Biochemist: The target is an RNA polymerase sigma factor from a Planctomycetota bacterium: MSDNDHRLMERIRDGGDDVQAAMVELVERFQNELVGFFYHLCWDQLVAEELVQDVFVNVFRSRARYQPTAKVRTFLYRIAHNLWIDHIRRRKHHLSLDAEMGERSLRLMDVLRAPGDGDPENANRDATVRTRIQDAVDALPEGQREVFVLANNHGMKYQEIGEVLGIPEGTVKSRMHNAVRCLRDDLQDLLES

The starting minibinder has 63 residues: MKTFLERFFEALETKGPEEAKRVLESIFRDNGFEPSEDELRILMEIGKVFFADLPEILFRRRR

Computed backbone of the complex, before any changes:
Amino acid sequence: MSDNDHRLMERIRDGGDDVQAAMVELVERFQNELVGFFYHLCWDQLVAEELVQDVFVNVFRSRARYQPTAKVRTFLYRIAHNLWIDHIRRRKHHLSLDAEMGERSLRLMDVLRAPGDGDPENANRDATVRTRIQDAVDALPEGQREVFVLANNHGMKYQEIGEVLGIPEGTVKSRMHNAVRCLRDDLQDLLES
Amino acid sequence: MKTFLERFFEALETKGPEEAKRVLESIFRDNGFEPSEDELRILMEIGKVFFADLPEILFRRRR
């Protein structure tokens, strides 16, 4: 499995006429999980898809520097993490300009939130549970939130998460434990049906 | 290859909540974390919500 991914990146790095075909294969292998990563951080499909395109543009532009020191998945998620941090930074600057121009008009959470979908009776109950869960995840400190999404939604091992985020594995473990405890405490009334 | 959330939801739909629970527990066991019963039940509810958005937005339309 990882040998095939490394060969794919070598084709991208070295490959002359083969680079486009290799990039298509890389996109087909990883795009869905990367869209999911960004979507669960921002709840906006268009933003998530745009960020995934930016991941693959970054891979192409940096291909000569690729080194097989880690799994290709880890390399891709490291790029994705950096682009997410840049995205958040840009959004903070936008919100600061709005505050300077007048009254409080936006929260970071409101900017990140996607609209709900449309069946009225099921949508009201489902939308309430969905909103509660989205709010609870969004309320986690950023380091805990990214760890939670990578571990819970993508099944990533803590060692790999540490490599993606540039933090020690013990920090990943403690952030995940704290995240799960906070979510339990915030959402425990959902267990009462 | 299927993502973790795809495997979780497929288990929930085809085998029922106990198999979906085992799929979810496998992540935590591999990392040495044992959630409490209440924590696991909350994680199950979160997984359902996270997956419900994905099929409509990402996976089915992009194929």
């Amino acid at each position: 499995m990882s040998d095939n991914d490394h060969r794919l990146m070598e084709r991208i790095r070295d490959g002359g006429d083969d680079v486009q075909a290799a990039m298509v294969e890389l996109v087909e292998r990883f795009q869905n999980e990367l869209v999911g990563f960004f979507y669960h951080l921002c709840w906006d499909q268009l933003v998530a898809e745009e960020l995934v395109q930016d991941v693959f543009v970054n891979v192409f532009r940096s291909r000569a520097r690729y080194q097989p020191t880690a799994k290709v998945r880890t390399f891709l998620y490291r790029i994705a993490h950096n682009l997410w941090i840049d995205h958040i930074r840009r959004r903070k600057h936008h919100l600061s300009l709005d505050a300077e121009m007048g009254e409080r008009s936006l929260r970071l959470m409101d900017v990140l939130r996607a609209p709900g979908d449309g069946d009225p009776e099921n949508a009201n109950r489902d939308a309430t549970v969905r909103t509660r869960i989205q709010d609870a995840v969004d309320a986690l400190p950023e380091g805990q939130r990214e760890v939670f999404v990578l571990a819970n939604n993508h099944g990533m091992k803590y060692q790999e998460i540490g490599e993606v985020l540039g933090i020690p594995e013990g920090t990943v473990k403690s952030r995940m434990h704290n995240a799960v405890r906070c979510l339990r405490d915030d959402l425990q009334d959902l267990l009462e049906s | 290859m299927k993502t973790f959330l795809e495997r979780f939801f497929e288990a929930l739909e085809t085998k029922g909540p106990e198999e979906a629970k085992r799929v979810l527990e496998s992540i935590f066991r591999d990392n040495g974390f044992e959630p409490s019963e209440d924590e696991l039940r909350i994680l199950m509810e979160i997984g359902k919500v996270f997956f419900a958005d994905l099929p409509e937005i990402l996976f089915r339309r992009r194929r």

Where does it sit?

Structural biologist: Its third helix lies along a largely hydrophobic target surface that includes I133, F148, V180 and L187, and reaches Y39 and H40. Its first two helices meet the target's N152 to Y158 stretch. Every structure and binding verdict here is computed, not measured.

Biochemist: What do the binder mutations F4→Y and L58→V do?

Structural biologist: F4 rests against target residues N152 to G155, and L58 against target V35. Predicted affinity is essentially unchanged. Y4 keeps only target G155, while V58 meets target N32. The starting design remains the current lead.

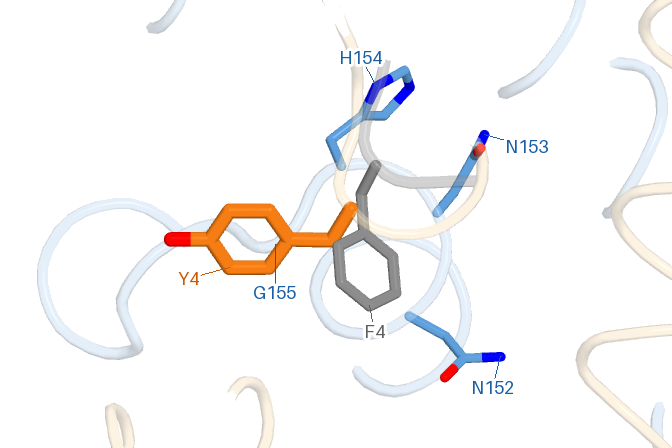
F4→Y beside target N152 to G155, with the old side chain gray, the new one orange and target residues blue. Dashes in these pictures mark polar contacts in a single prediction; a bond that most other predictions lack is treated as absent in the text.

Biochemist: And E39→M with L43→R?

Structural biologist: E39 touches target V180 and forms a salt bridge with R184, while L43 contacts target F148 and V180. The variant is far less likely to bind, by the model, and has no reliable placement. Burying arginine's charge in a hydrophobic patch may be the cost.

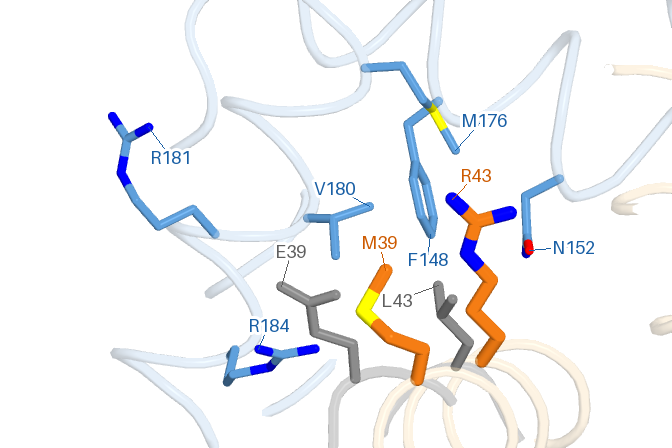
L43→R and E39→M near target F148, V180 and R184.

Biochemist: What about I27→P and F50→W?

Structural biologist: I27 touches target N152 and G155. F50 nestles among target H40, W43, V137, F148 and N153. This is a poorer predicted binder. P27 loses target N152, and W50 trades N153 for V149 and loses a backbone hydrogen bond to H40. Proline may strain the second helix, or tryptophan may crowd the pocket.

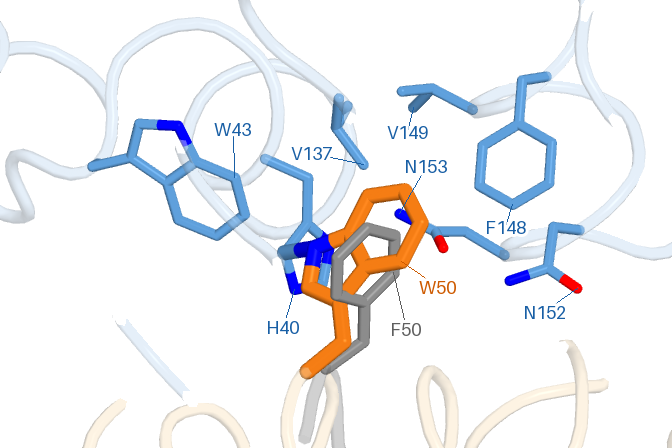
F50→W among target H40, W43, V137, F148 and V149.

Biochemist: How does T3→I fare with G47→N?

Structural biologist: T3, in a loop, touches target E33, and G47 has no consistent contact. Predicted affinity increases, making this the current lead. I3 adds target H154, N47 hydrogen-bonds to target N152, and binder F4 and L5 form backbone hydrogen bonds with target N153. Either mutation could be helping to anchor that stretch.

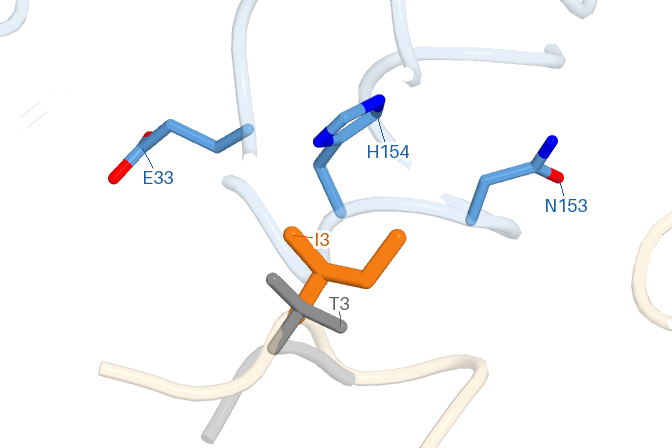
T3→I beside target E33, N153 and H154.

Biochemist: What happens with F28→Y alone?

Structural biologist: F28, in the second helix, lies against target N152 and M176. The variant outperforms the current lead in silico and replaces it. Y28 keeps target M176 and hydrogen-bonds to N152, so the hydroxyl probably adds a polar partner while the ring preserves the packing.

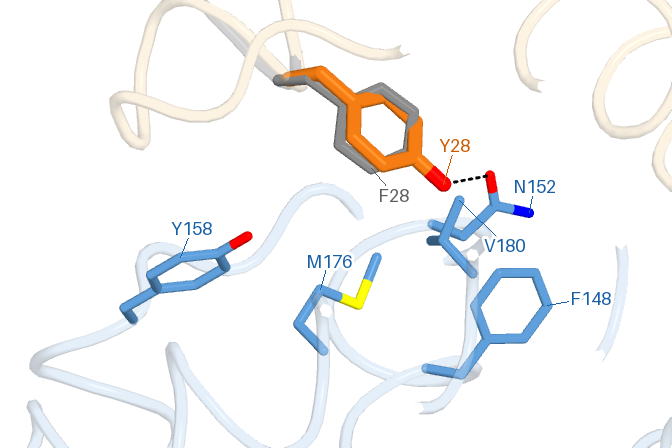
F28→Y near target N152 and M176.

Biochemist: Suppose we take F50→E and D53→E.

Structural biologist: F50 fills its aromatic-lined pocket, and D53 hydrogen-bonds to target Y39 and pairs with R130. Predicted affinity decreases sharply. The binder shifts, E50 trades the pocket for a backbone hydrogen bond to target R130, and E53 only grazes its partners. A carboxylate likely cannot replace a buried ring.

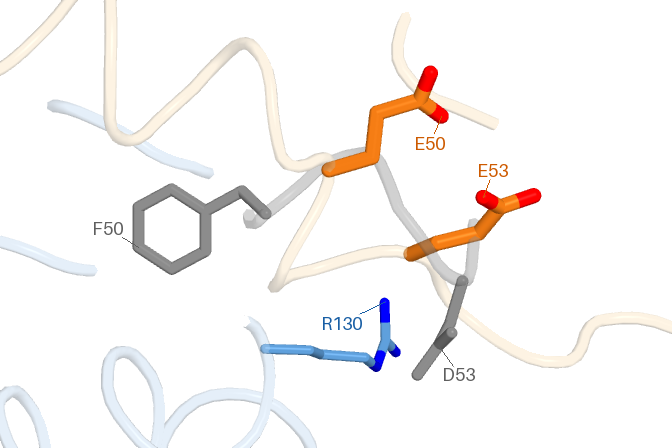
F50→E and D53→E near target R130, with the old binder laid onto the new pose.

Biochemist: And E39→W with I42→F?

Structural biologist: E39 has its salt bridge, and I42 sits against target R184, L187 and L191. These mutations are predicted to impair binding greatly. W39 retains only target V180, while F42 adds V180 and L183. Two large rings a helical turn apart may crowd the interface.

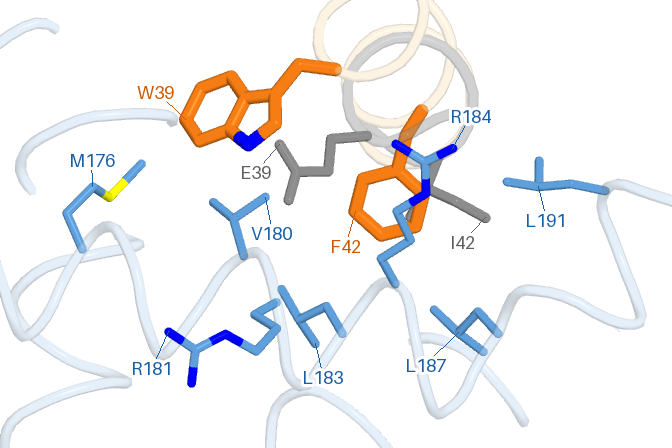
I42→F and E39→W near target V180, L183, R184, L187 and L191.

Biochemist: What about E39→N and V49→N?

Structural biologist: E39 pairs with target R184, and V49 contacts target R130 and I133. The result is a much poorer predicted binder. N39 still hydrogen-bonds to target R184, while N49 keeps only I133. Polar amides may be badly suited to packing against target V180 and I133.

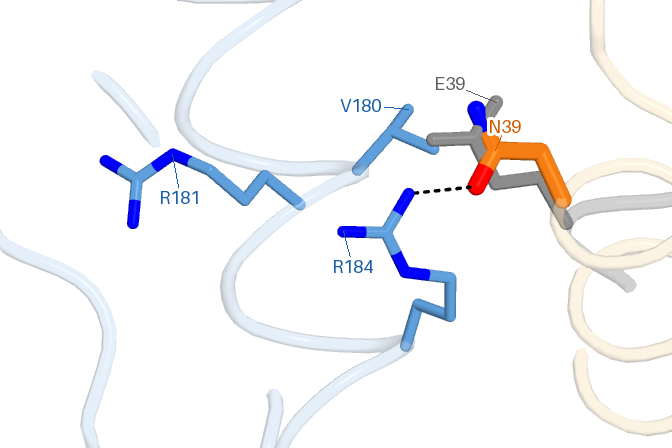
E39→N near target V180 and R184.

Biochemist: How about I42→L and E45→Y?

Structural biologist: I42 meets target R184, L187 and L191, whereas E45 only brushes target I133. The variant underperforms in silico. L42 adds target L183 and Y45 reaches V129 and L190, but binder I46 loses target F148. The new packing may come at the expense of the old.

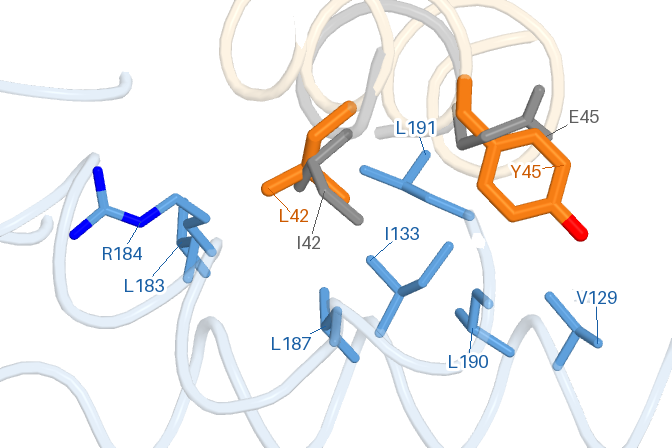
I42→L and E45→Y near target V129, L183, L187 and L190.

Biochemist: What do M1→H and L43→E do?

Structural biologist: M1 skims target R29 and E33, and L43 rests on target F148. Binding becomes far less likely, by the model. H1 hardly engages, E43 stays against target F148, and binder Y28 loses its hydrogen bond. As with arginine, a buried charge at 43 is the likelier cause.

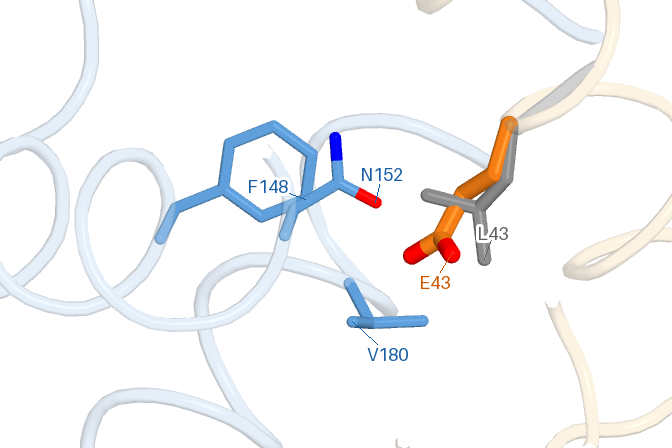
L43→E near target F148, N152 and V180.

Biochemist: And F4→Q by itself?

Structural biologist: F4 touches target H154 and hydrogen-bonds to N153, backbone to backbone. Predicted affinity decreases steeply. Q4 has no lasting contact, and binder I3 and L5 lose interactions too. Since tyrosine was tolerated earlier, an aromatic ring probably holds this segment in position.

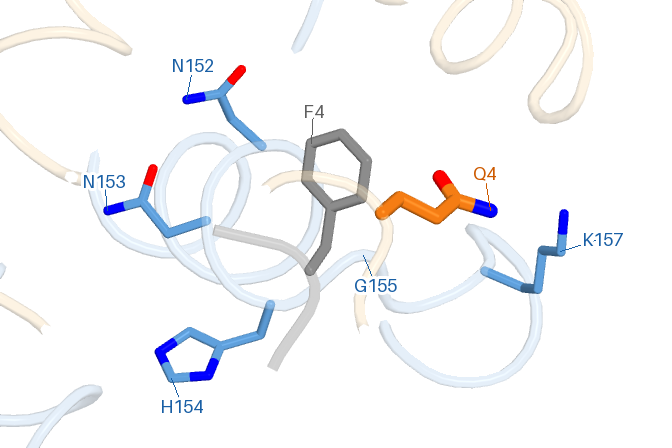
F4→Q near target N152 to G155.

Biochemist: What about R41→N with L43→A?

Structural biologist: R41 lies against target L191 and hydrogen-bonds to its backbone, while L43 covers target F148. The variant underperforms by a wide margin in silico. N41 loses the hydrogen bond, and A43 no longer reaches target F148, perhaps leaving a cavity.

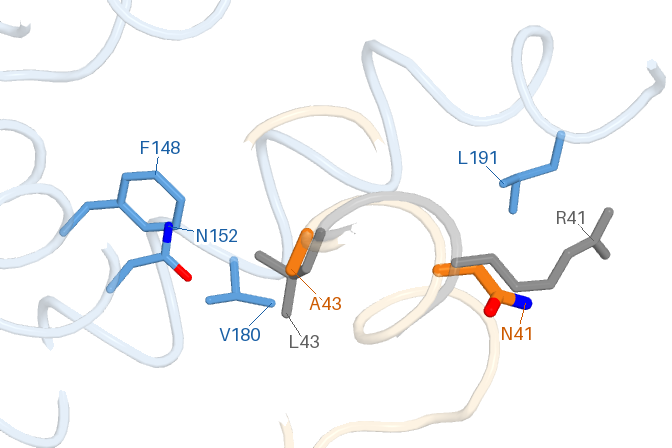
L43→A and R41→N near target F148 and L191.

Biochemist: And R41→E alone?

Structural biologist: R41 has that same hold on target L191. The mutation is predicted to impair binding. E41 still touches the leucine but loses the hydrogen bond, plausibly because a carboxylate cannot donate one. Binder I3 and F4 also lose interactions, for no evident local reason.

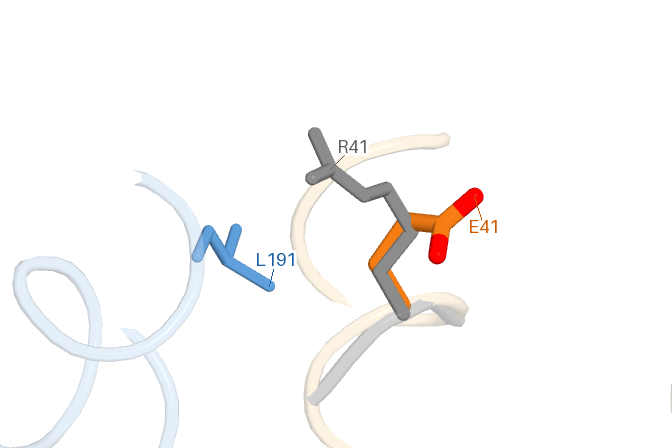
R41→E beside target L191.

Biochemist: How does I42→L do with E45→F?

Structural biologist: I42 sits among target R184, L187 and L191, with E45 at the fringe near target I133. This is a far poorer predicted binder, with no dependable pose. It differs from the tyrosine version by just a hydroxyl, and there are no contacts to explain the larger drop.

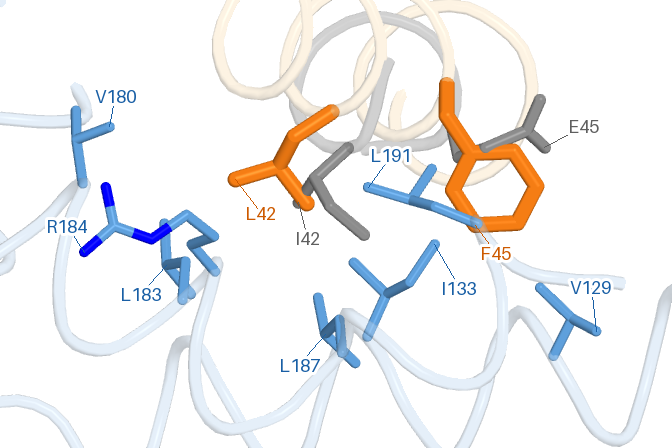
I42→L and E45→F near target I133, R184, L187 and L191.

Biochemist: What about N31→H and E39→D?

Structural biologist: N31 touches target K157 and Y158 and hydrogen-bonds to the latter's backbone, while E39 pairs with target R184. Predicted affinity decreases. D39 keeps the salt bridge, but H31 makes only glancing contact, so the lost backbone hydrogen bond may matter more.

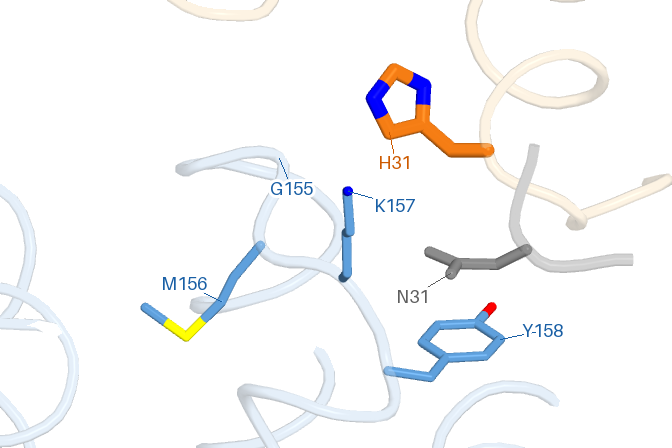
N31→H near target G155 to Y158.

Biochemist: And I27→M with E39→L?

Structural biologist: I27 now touches only target G155, and E39 meets target V180 and R184. The variant is a better predicted binder and becomes the current lead. M27 reaches target N152 as well, and binder N31 gains a hydrogen bond to target M156's backbone. L39 retains target V180 without a salt bridge, so that bridge appears dispensable here. Better nonpolar packing at either position could explain the gain.

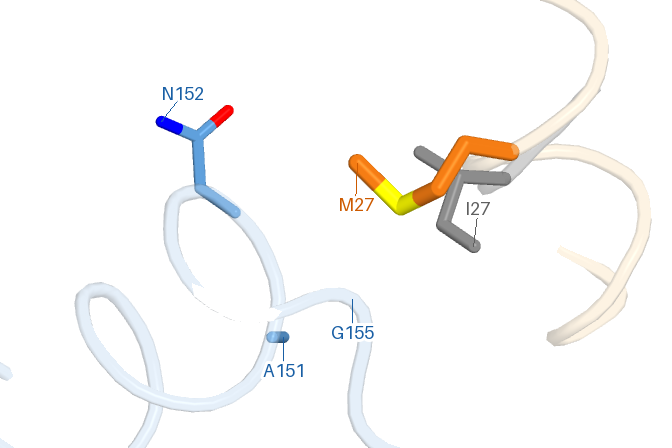
I27→M near target A151, N152 and G155.

Biochemist: What happens with L24→H and I42→W?

Structural biologist: L24 scarcely reaches target N152, and I42 contacts target R184, L187 and L191. The pair is predicted to impair binding severely. H24 hydrogen-bonds to target N152's backbone and W42 adds L183, but binder F4 and L5 lose their backbone bonds to target N153. Either new ring may disturb the fit.

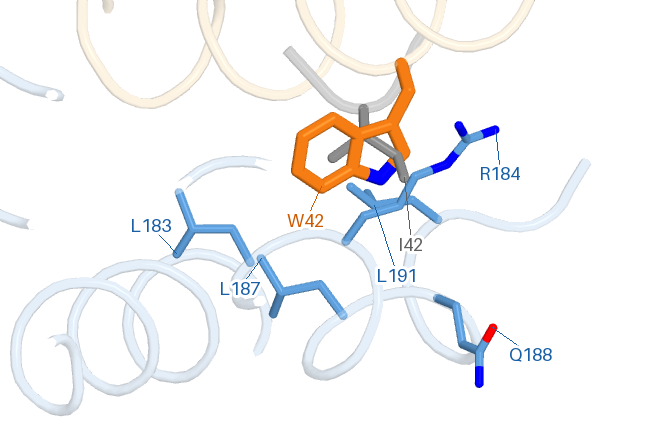
I42→W among target L183, R184, L187 and L191.

Biochemist: Which design comes out best?

Structural biologist: The one carrying T3→I, I27→M, F28→Y, E39→L and G47→N. It is a much better predicted binder than the start, with a confidently modelled interface: MKIFLERFFEALETKGPEEAKRVLESMYRDNGFEPSEDLLRILMEINKVFFADLPEILFRRRR

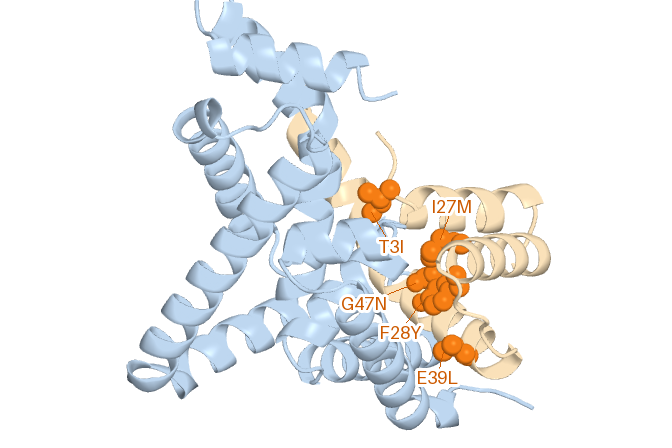
The final complex, with the target pale blue, the binder pale orange and side chains that differ from the start as orange spheres.

Biochemist: So what does this target want?

Structural biologist: The predictions favor a hydrophobic face on the binder's third helix, with I42, L43, I46, V49 and F50 covering the target surface around I133, F148 and L187. Around it, they favor an aromatic residue at binder position 4 and hydrogen-bonding side chains: Y28 and N47 toward target N152, N31 toward the backbone of target Y158, and arginine at 41 near target L191. Binder I3, M27 and L39 fit too, though each arrived in a pair, as did N47.

The predictions disfavor glutamine at binder position 4 and glutamate at 41. Paired mutations also suggest avoiding charge at 43 or 50, a small residue at 43, proline at 27, and rings at 42 or 45. Extra contacts offer little promise when they displace the existing packing or backbone hydrogen bonds.